The target is a PknH-like extracellular domain-containing protein from Mycobacterium grossiae, possibly just one domain of it. The site is a strand-rich surface bordered by loops, and the binder is a 79-residue minibinder. All structures here are computed, and changes in binding are judged by prediction, with no laboratory measurement.

Target sequence: MTVDTTMSSMVGDSGNVEPAACLPAASVAQDGVYAGSGWDAVRVQSLHEPGEDFDHLLHQAVVEFPAPRDAAAFYADSIGTWAACTGTYTYTPTGVIWNVGESTQDGAVLTVSTSQQDATWLCQRALSAAAAVVVDVLTCSGDDRSAMAAAATVAQQIAARATNQ

Starting binder: MIRIVTRDFRFSSGARVRITFRFEPVPSSRGAGVPLWRVLRVTPDPDPENDEDDEVVKDKARKLTQVNPLKIQDELRNQ

Here is the predicted structure of the unmutated complex.
Amino acid sequence: MTVDTTMSSMVGDSGNVEPAACLPAASVAQDGVYAGSGWDAVRVQSLHEPGEDFDHLLHQAVVEFPAPRDAAAFYADSIGTWAACTGTYTYTPTGVIWNVGESTQDGAVLTVSTSQQDATWLCQRALSAAAAVVVDVLTCSGDDRSAMAAAATVAQQIAARATNQ
Amino acid sequence: MIRIVTRDFRFSSGARVRITFRFEPVPSSRGAGVPLWRVLRVTPDPDPENDEDDEVVKDKARKLTQVNPLKIQDELRNQ
Repeated sequence: MTVDTTMSSMVGDSGNVEPAACLPAASVAQDGVYAGSGWDAVRVQSLHEPGEDFDHLLHQAVVEFPAPRDAAAFYADSIGTWAACTGTYTYTPTGVIWNVGESTQDGAVLTVSTSQQDATWLCQRALSAAAAVVVDVLTCSGDDRSAMAAAATVAQQIAARATNQ
Repeated sequence: MIRIVTRDFRFSSGARVRITFRFEPVPSSRGAGVPLWRVLRVTPDPDPENDEDDEVVKDKARKLTQVNPLKIQDELRNQ
């Protein structure tokens, strides 16, 4: 996997997810999701294998807040907002339907699994708060289920670096 | 300002696809607008040397819609 894109701004994919309540669980670093949270800065990276035939995708974002309590508040709010997305959502630009699993917490990491209907493309979302940052991750794979745990691992690794720095 | 951006992509099989994006600024929580992107069109390019089914090419193209809007959004900010 190599870094394909690095950005210092939120992503403008809101309005492309139906129902809109699924946007927090579906996508990383969405401006509409972080609106009103008081966030200060963001760094977003997109990674995949070289070329157009990639089988693994990673989106990762680190969102800075003024204080640890602000990051913790966003994480706590997200538990409810991610749980509000149940069943399926449609990604309206392509018409693709995604199945949404039940969001769960494993330790201090919120996760949810999603999958494209009628395809082998499987994704996991992970969200974590550590110090004054929120770590927001998406991983996707087309080749097996072992990749489904990768988002929580990435989020934990990024969070550990934030607390040591 | 609304921007229409068309990109051509080539898979390792030799198949090609053209994707058209629409970018529109919308109000942001931080004041300045954040471009909202949409995929308008996915068109397989008929290549006589490539015999992949159009449905296979469209399925491959779906992954690109997860990444390419971020790339294009960044390029437009740097203009």

At the start, the binder's helix lies across target M7, V11, F54, L57 and W121. Binder F9, F11 and S12 meet target E52 and D53, binder R30 reaches target W39, and the binder's third strand runs past target G12, D13 and P93. Each variant carries substitutions in the binder and is compared with the reference, the best design up to that point.

V to P at position 39 makes the modelled interaction much stronger. Valine touches only target P93, while proline also rests against target D13 and hydrogen-bonds through its backbone to target N16. Nearby, binder V42 gains a backbone hydrogen bond with target P93. The rigid ring may hold the strand in a shape that fits between these target loops. This variant becomes the reference.

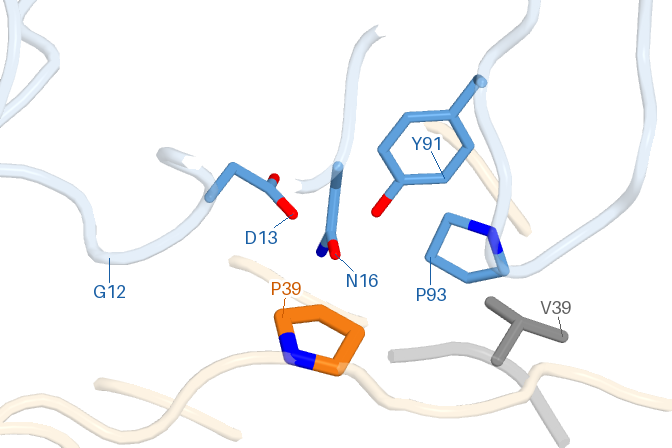
V to P at position 39 near target D13, N16 and P93, with the old binder laid onto the new pose, the old side chain gray, the new one orange and target residues blue. The close-ups each come from a single predicted structure, whose polar contacts are dashed; the text goes by what most predictions agree on, which may be fewer bonds.

With R to D at position 10, L to K at 36 and Q to R at 66, the design is predicted to bind far worse. It has no reliable placement, so its contacts are unknown. In the reference, binder R10 only grazes target E52, L36 touches target G12 and D31, and Q66 hydrogen-bonds to target W121 beside L57 and W98. A bulky charge may suit that last, hydrophobic patch poorly, but the effects cannot be separated.

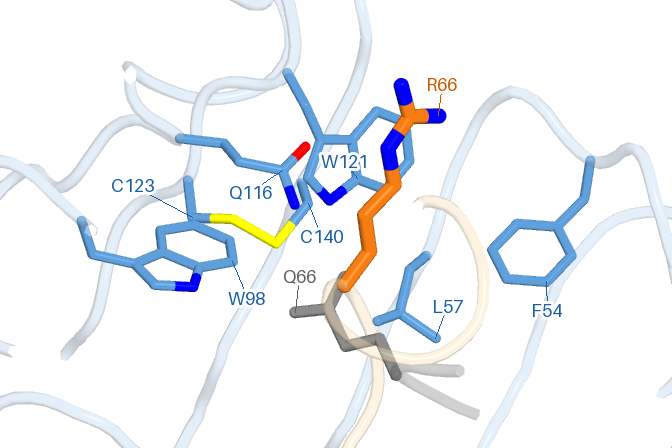
Q to R at position 66, with target L57, W98 and W121.

R to L at position 38, Q to D at 66 and K to L at 71 give a poorer predicted binder. Binder L38 cannot make arginine's hydrogen bond to the target S14 backbone. The shorter D66 keeps the bond to target W121 but loses contact with L57 and W98. Binder L71 sits closer against target D4 and T5, apparently without offsetting those losses.

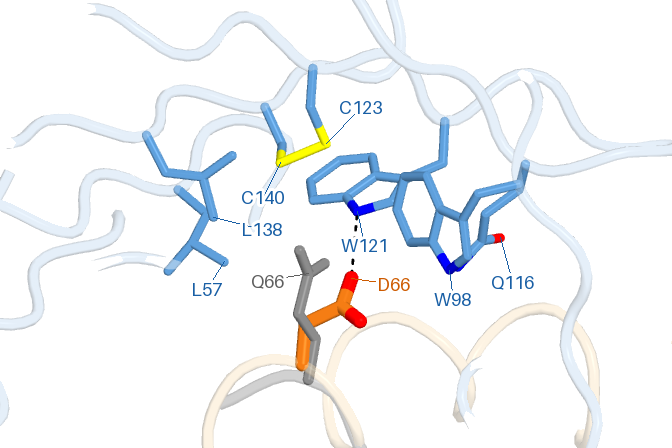
Q to D at position 66, with target L57, W98 and W121.

After K to T at position 63, K to G at 71 and D to M at 74, the modelled interaction is much weaker. The binder finds no dependable position. Reference K63 lies along target F54 and W121 and hydrogen-bonds to the F54 backbone, a reach threonine probably lacks. Glycine could also loosen the helix, and the effect of methionine near target M7 is unknown.

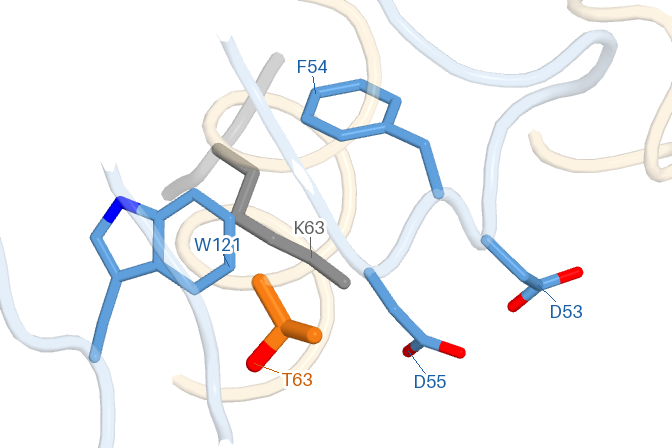
K to T at position 63, laid onto the earlier pose, with target F54 and W121.

The variant with R to N at position 38, P to M at 39 and L to V at 64 is a far poorer predicted binder. Binder N38 hydrogen-bonds to target N16 but gives up S14, V64 hardly reaches target E52, and binder R30 loses its bond to target W39. Binder M39 makes backbone bonds to target D13 and N16 and touches Y91 and P93, so any cost there may lie in losing proline's rigidity.

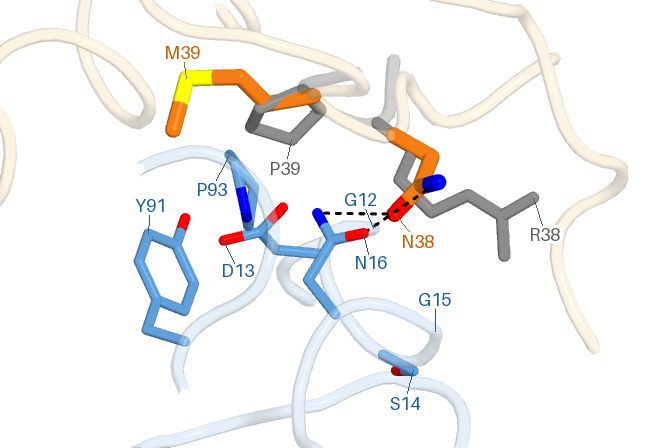
P to M at position 39 and R to N at 38, with target S14, N16, Y91 and P93.

S to D at position 28, R to K at 41 and D to N at 74 make a better predicted binder. Where aspartate touches only target M7, binder N74 adds contact with T5 and a hydrogen bond to the T6 backbone, which an amide can donate and a carboxylate cannot. That is a plausible source of the gain, though it is not isolated. Binder K41, like the arginine, only brushes target P93, and D28 puts a like charge near target D31. All three carry forward into the new reference.

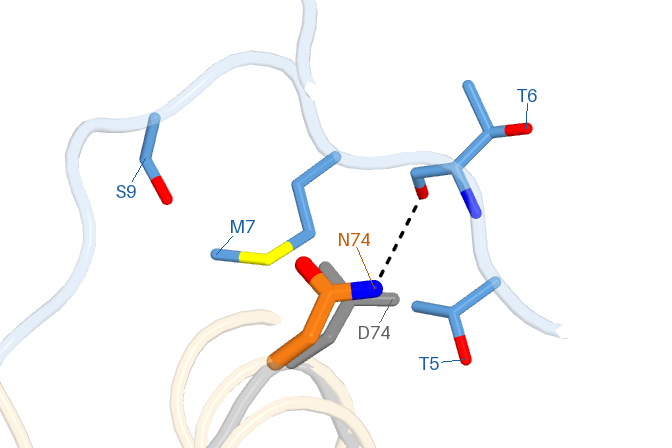
D to N at position 74, with target T5, T6 and M7.

Combining R to N at position 30, R to A at 38 and Q to E at 66 weakens the modelled interaction. Binder N30 loses the hydrogen bonds to the backbone of target W39 and D40, and A38 loses the one to target S14. Binder E66 bonds to target Q116 and W121 but leaves L57. The shorter side chains at 30 and 38 probably cannot span the gap to the target.

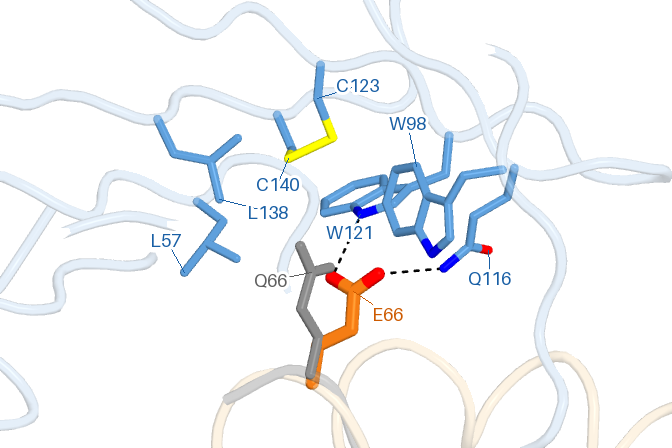
Q to E at position 66, with target L57, W98, Q116 and W121.

K to R at position 63 leaves predicted binding about the same. Arginine preserves the hydrogen bond to the target F54 backbone and the contact with F54 and W121. It adds a salt bridge with target D55 to no clear benefit, and the reference keeps lysine.

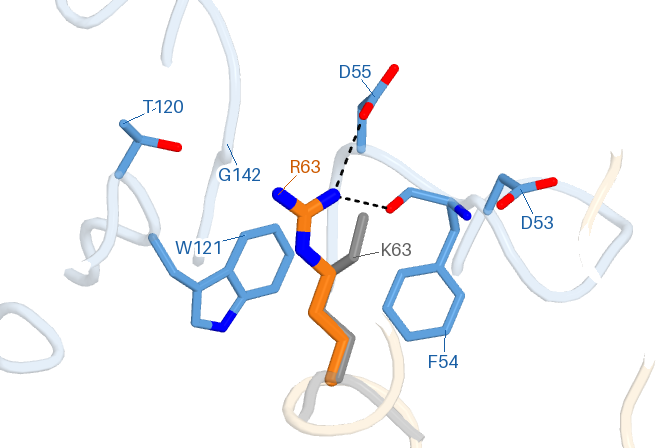
K to R at position 63, with target F54, D55 and W121.

With R to K at position 30, the modelled interaction is essentially unchanged. Lysine also lies against target W39 and bonds to the backbone of W39 and D40, so either long, basic side chain seems to serve. Binder D28 no longer sits close to target D31, but the reference stands.

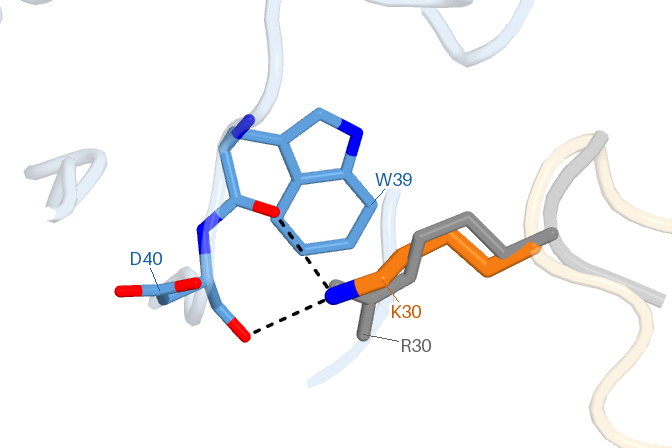
R to K at position 30, with target W39 and D40.

K to L at position 63 yields a design predicted to bind much worse. The binder adopts a different pose, with L63 away from target F54 and W121 and just grazing Y91. Hydrophobic character alone is apparently not enough: lysine and arginine offer both a long stem for the aromatic rings and a donor for the backbone.

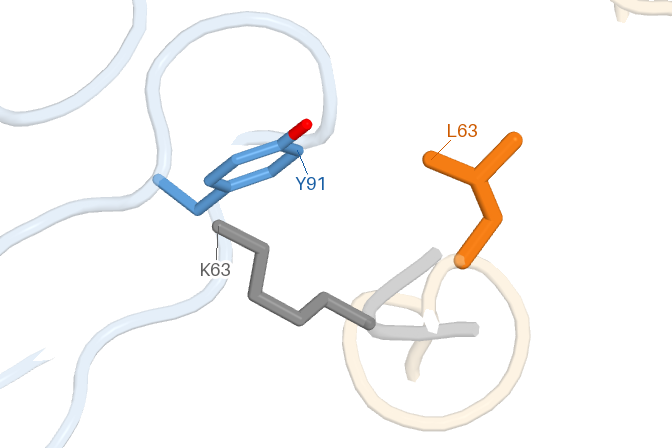
K to L at position 63 near target Y91, with the old binder laid onto the new pose.

R to K at position 30, K to R at 63 and Q to G at 73 produce a comparable predicted binder. Both basic residues keep their contacts, and binder R63 again pairs with target D55. Glycine drops the hydrogen bond from binder Q73 to the target G12 backbone, suggesting that this bond is dispensable here. None of these substitutions is kept.

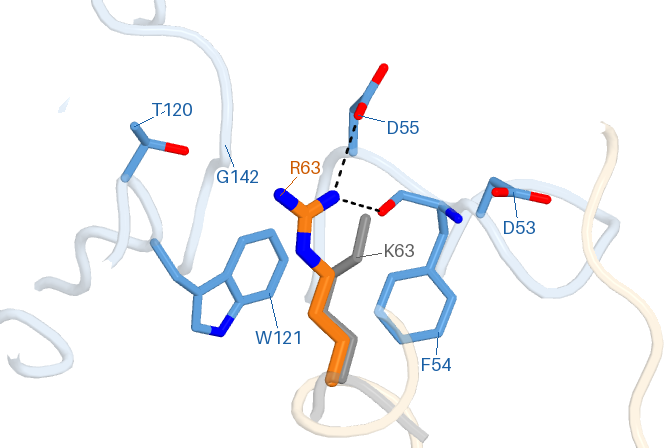
K to R at position 63, with target D53, F54, D55 and W121.

For F to Y at position 9, S to Y at 29 and R to P at 62, predicted binding is far worse. No trustworthy complex emerges. In the reference, binder F9 touches target E52, S29 hydrogen-bonds to target D31, and R62 bonds to the target Q117 backbone. Tyrosine might crowd position 29 and proline might break the helix, but neither is tested alone.

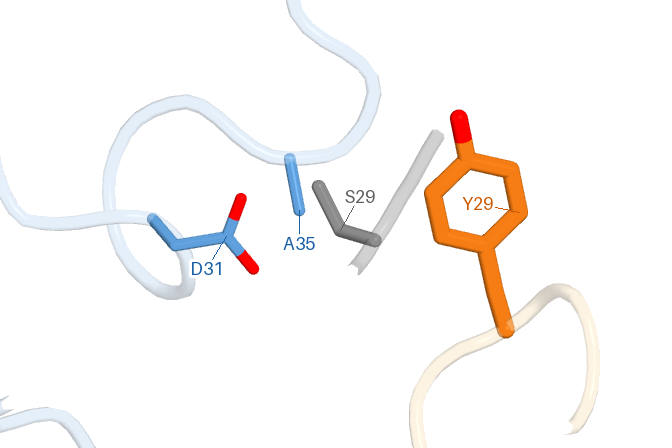
S to Y at position 29, laid onto the earlier pose, with target D31 and A35.

D to F at position 47 makes the modelled interaction much weaker. Neither residue has a lasting contact with the target, so direct contacts do not explain this. The pose shifts and binder F9 and F11 leave the target's E52–D53 loop, perhaps because the substitution reshapes the binder's own loop.

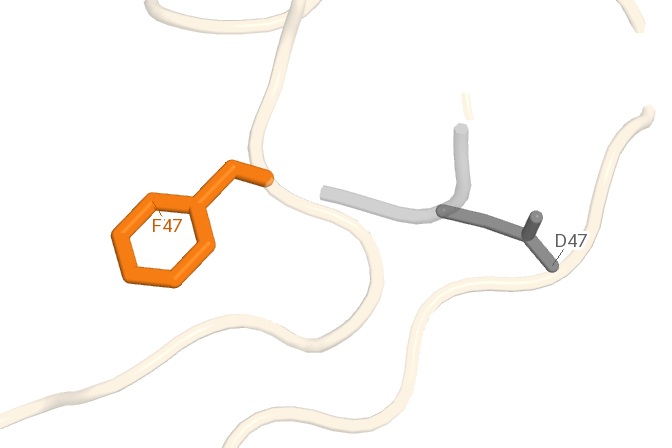
D to F at position 47, with the old binder laid onto the new pose and no target residue close enough to draw.

V to I at position 42 makes little difference to predicted binding. The backbone hydrogen bond with target P93 and the contact with T94 persist, as suits a similar branched side chain. Isoleucine adds side-chain contact with P93, while binder R62 loses its bond to target Q117. Valine stays in the reference.

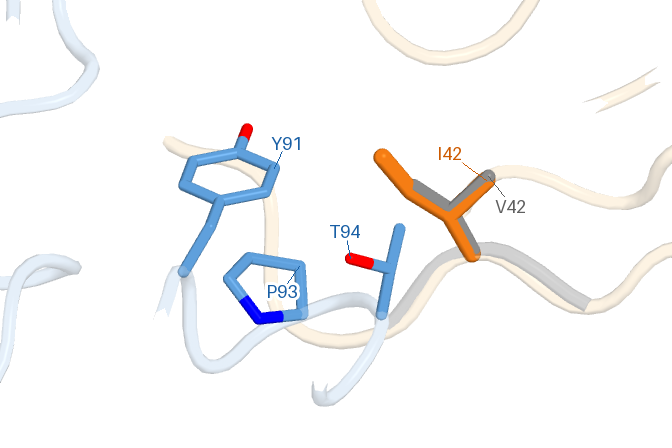
V to I at position 42, with target P93 and T94.

With R to N at position 38, L to A at 70 and K to R at 71, the design is predicted to bind worse. Binder N38 again trades the bond to target S14 for one to N16. Alanine gives up most of leucine's contact with target T5, M7 and V11, probably leaving that patch underfilled. Binder R71 preserves the salt bridge with target D4.

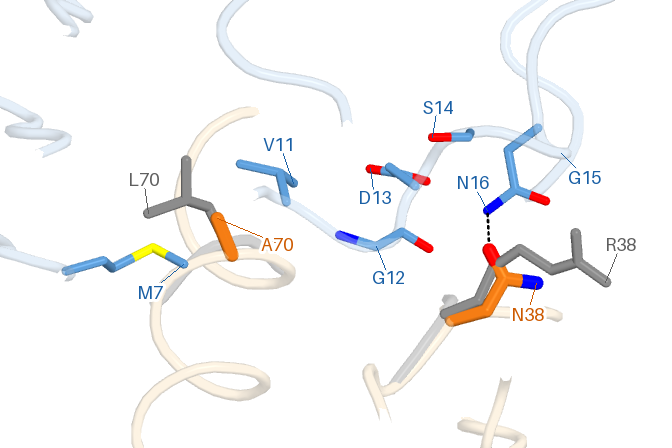
R to N at position 38 and L to A at 70, with target M7, V11, S14 and N16.

F to L at position 11, P to M at 27 and L to F at 64 result in a much poorer predicted binder. None of the new residues stays in touch with the target. The old F11 and L64 both meet target E52, and binder F9 and S12 now lose their hold on E52 and D53 too. This edge of the interface seems to come away as a unit.

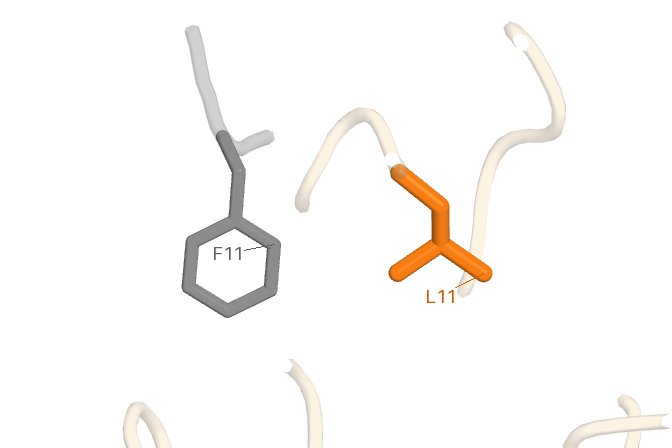
F to L at position 11, with the old binder laid onto the new pose and no target residue close enough to draw.

After W to Q at position 37, the design is predicted to bind far worse. It has no credible bound arrangement. The tryptophan only skims target G12, too little contact to explain the result, so it may instead support the binder's fold or brace its third strand.

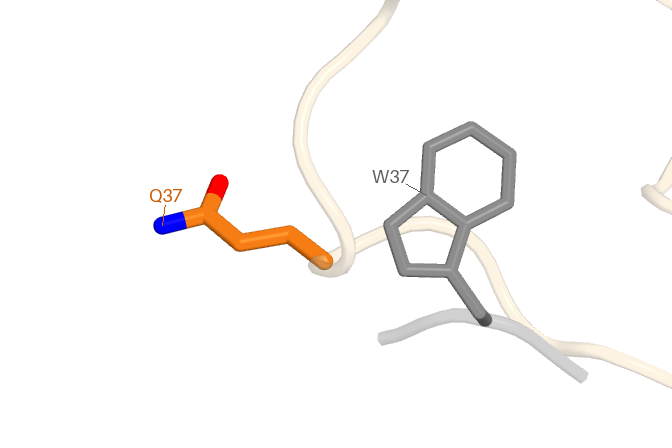
W to Q at position 37, laid onto the earlier pose, with no target residue close enough to draw.

F to L at position 11, P to D at 27 and R to L at 30 leave the modelled interaction far weaker. The pose shifts, and binder L11 and D27 have no stable target partner. Binder L30 touches target D31 instead of bonding to W39 and D40. Binder F9 and S12 again detach from target E52 and D53, which casts suspicion on the shared leucine at 11 without proving it responsible.

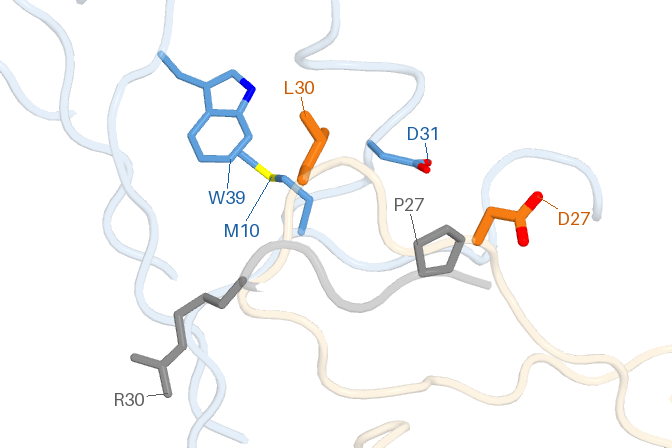
R to L at position 30 and P to D at 27 near target D31 and W39, with the old binder laid onto the new pose.

The best design overall carries V to P at position 39, S to D at 28, R to K at 41 and D to N at 74. It is predicted to bind far better than the start, with a confidently modelled interface.

Final binder: MIRIVTRDFRFSSGARVRITFRFEPVPDSRGAGVPLWRPLKVTPDPDPENDEDDEVVKDKARKLTQVNPLKIQNELRNQ

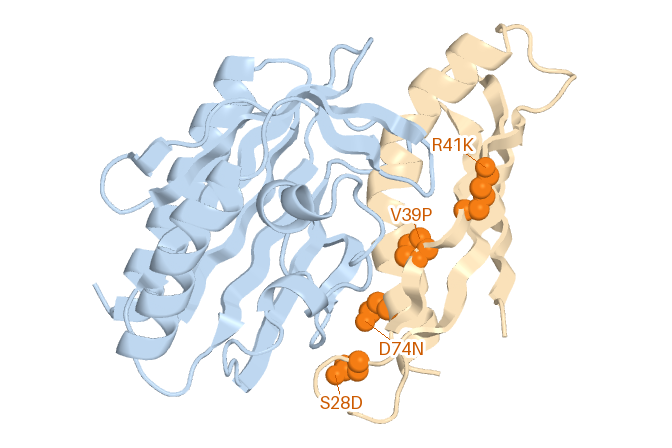
The final complex, target pale blue and binder pale orange, with side chains that differ from the start as orange spheres.

The clearest preferences in these predictions are for proline at binder position 39, beside target D13, N16 and P93, and for a long, basic side chain at 63, lying along target F54 and W121 and bonding to the F54 backbone. Either lysine or arginine serves at 63, and likewise at 30, opposite target W39 and D40. Valine or isoleucine suits 42, whose backbone pairs with target P93.

On evidence from combined substitutions only, the predictions also favor arginine at binder position 38 to reach target S14, neutral glutamine at 66 by target L57, W98 and W121, leucine at 70 over target M7 and V11, and asparagine at 74 for the target T6 backbone. They likewise favor keeping binder F9, F11, S12 and L64 against the target's E52–D53 loop.

The predictions argue against leucine at binder position 63 and against shortening side chains that reach the target backbone, and an added salt bridge need not help. They also favor retaining binder W37 and D47, which make little or no target contact yet are each costly to replace with the residue tried.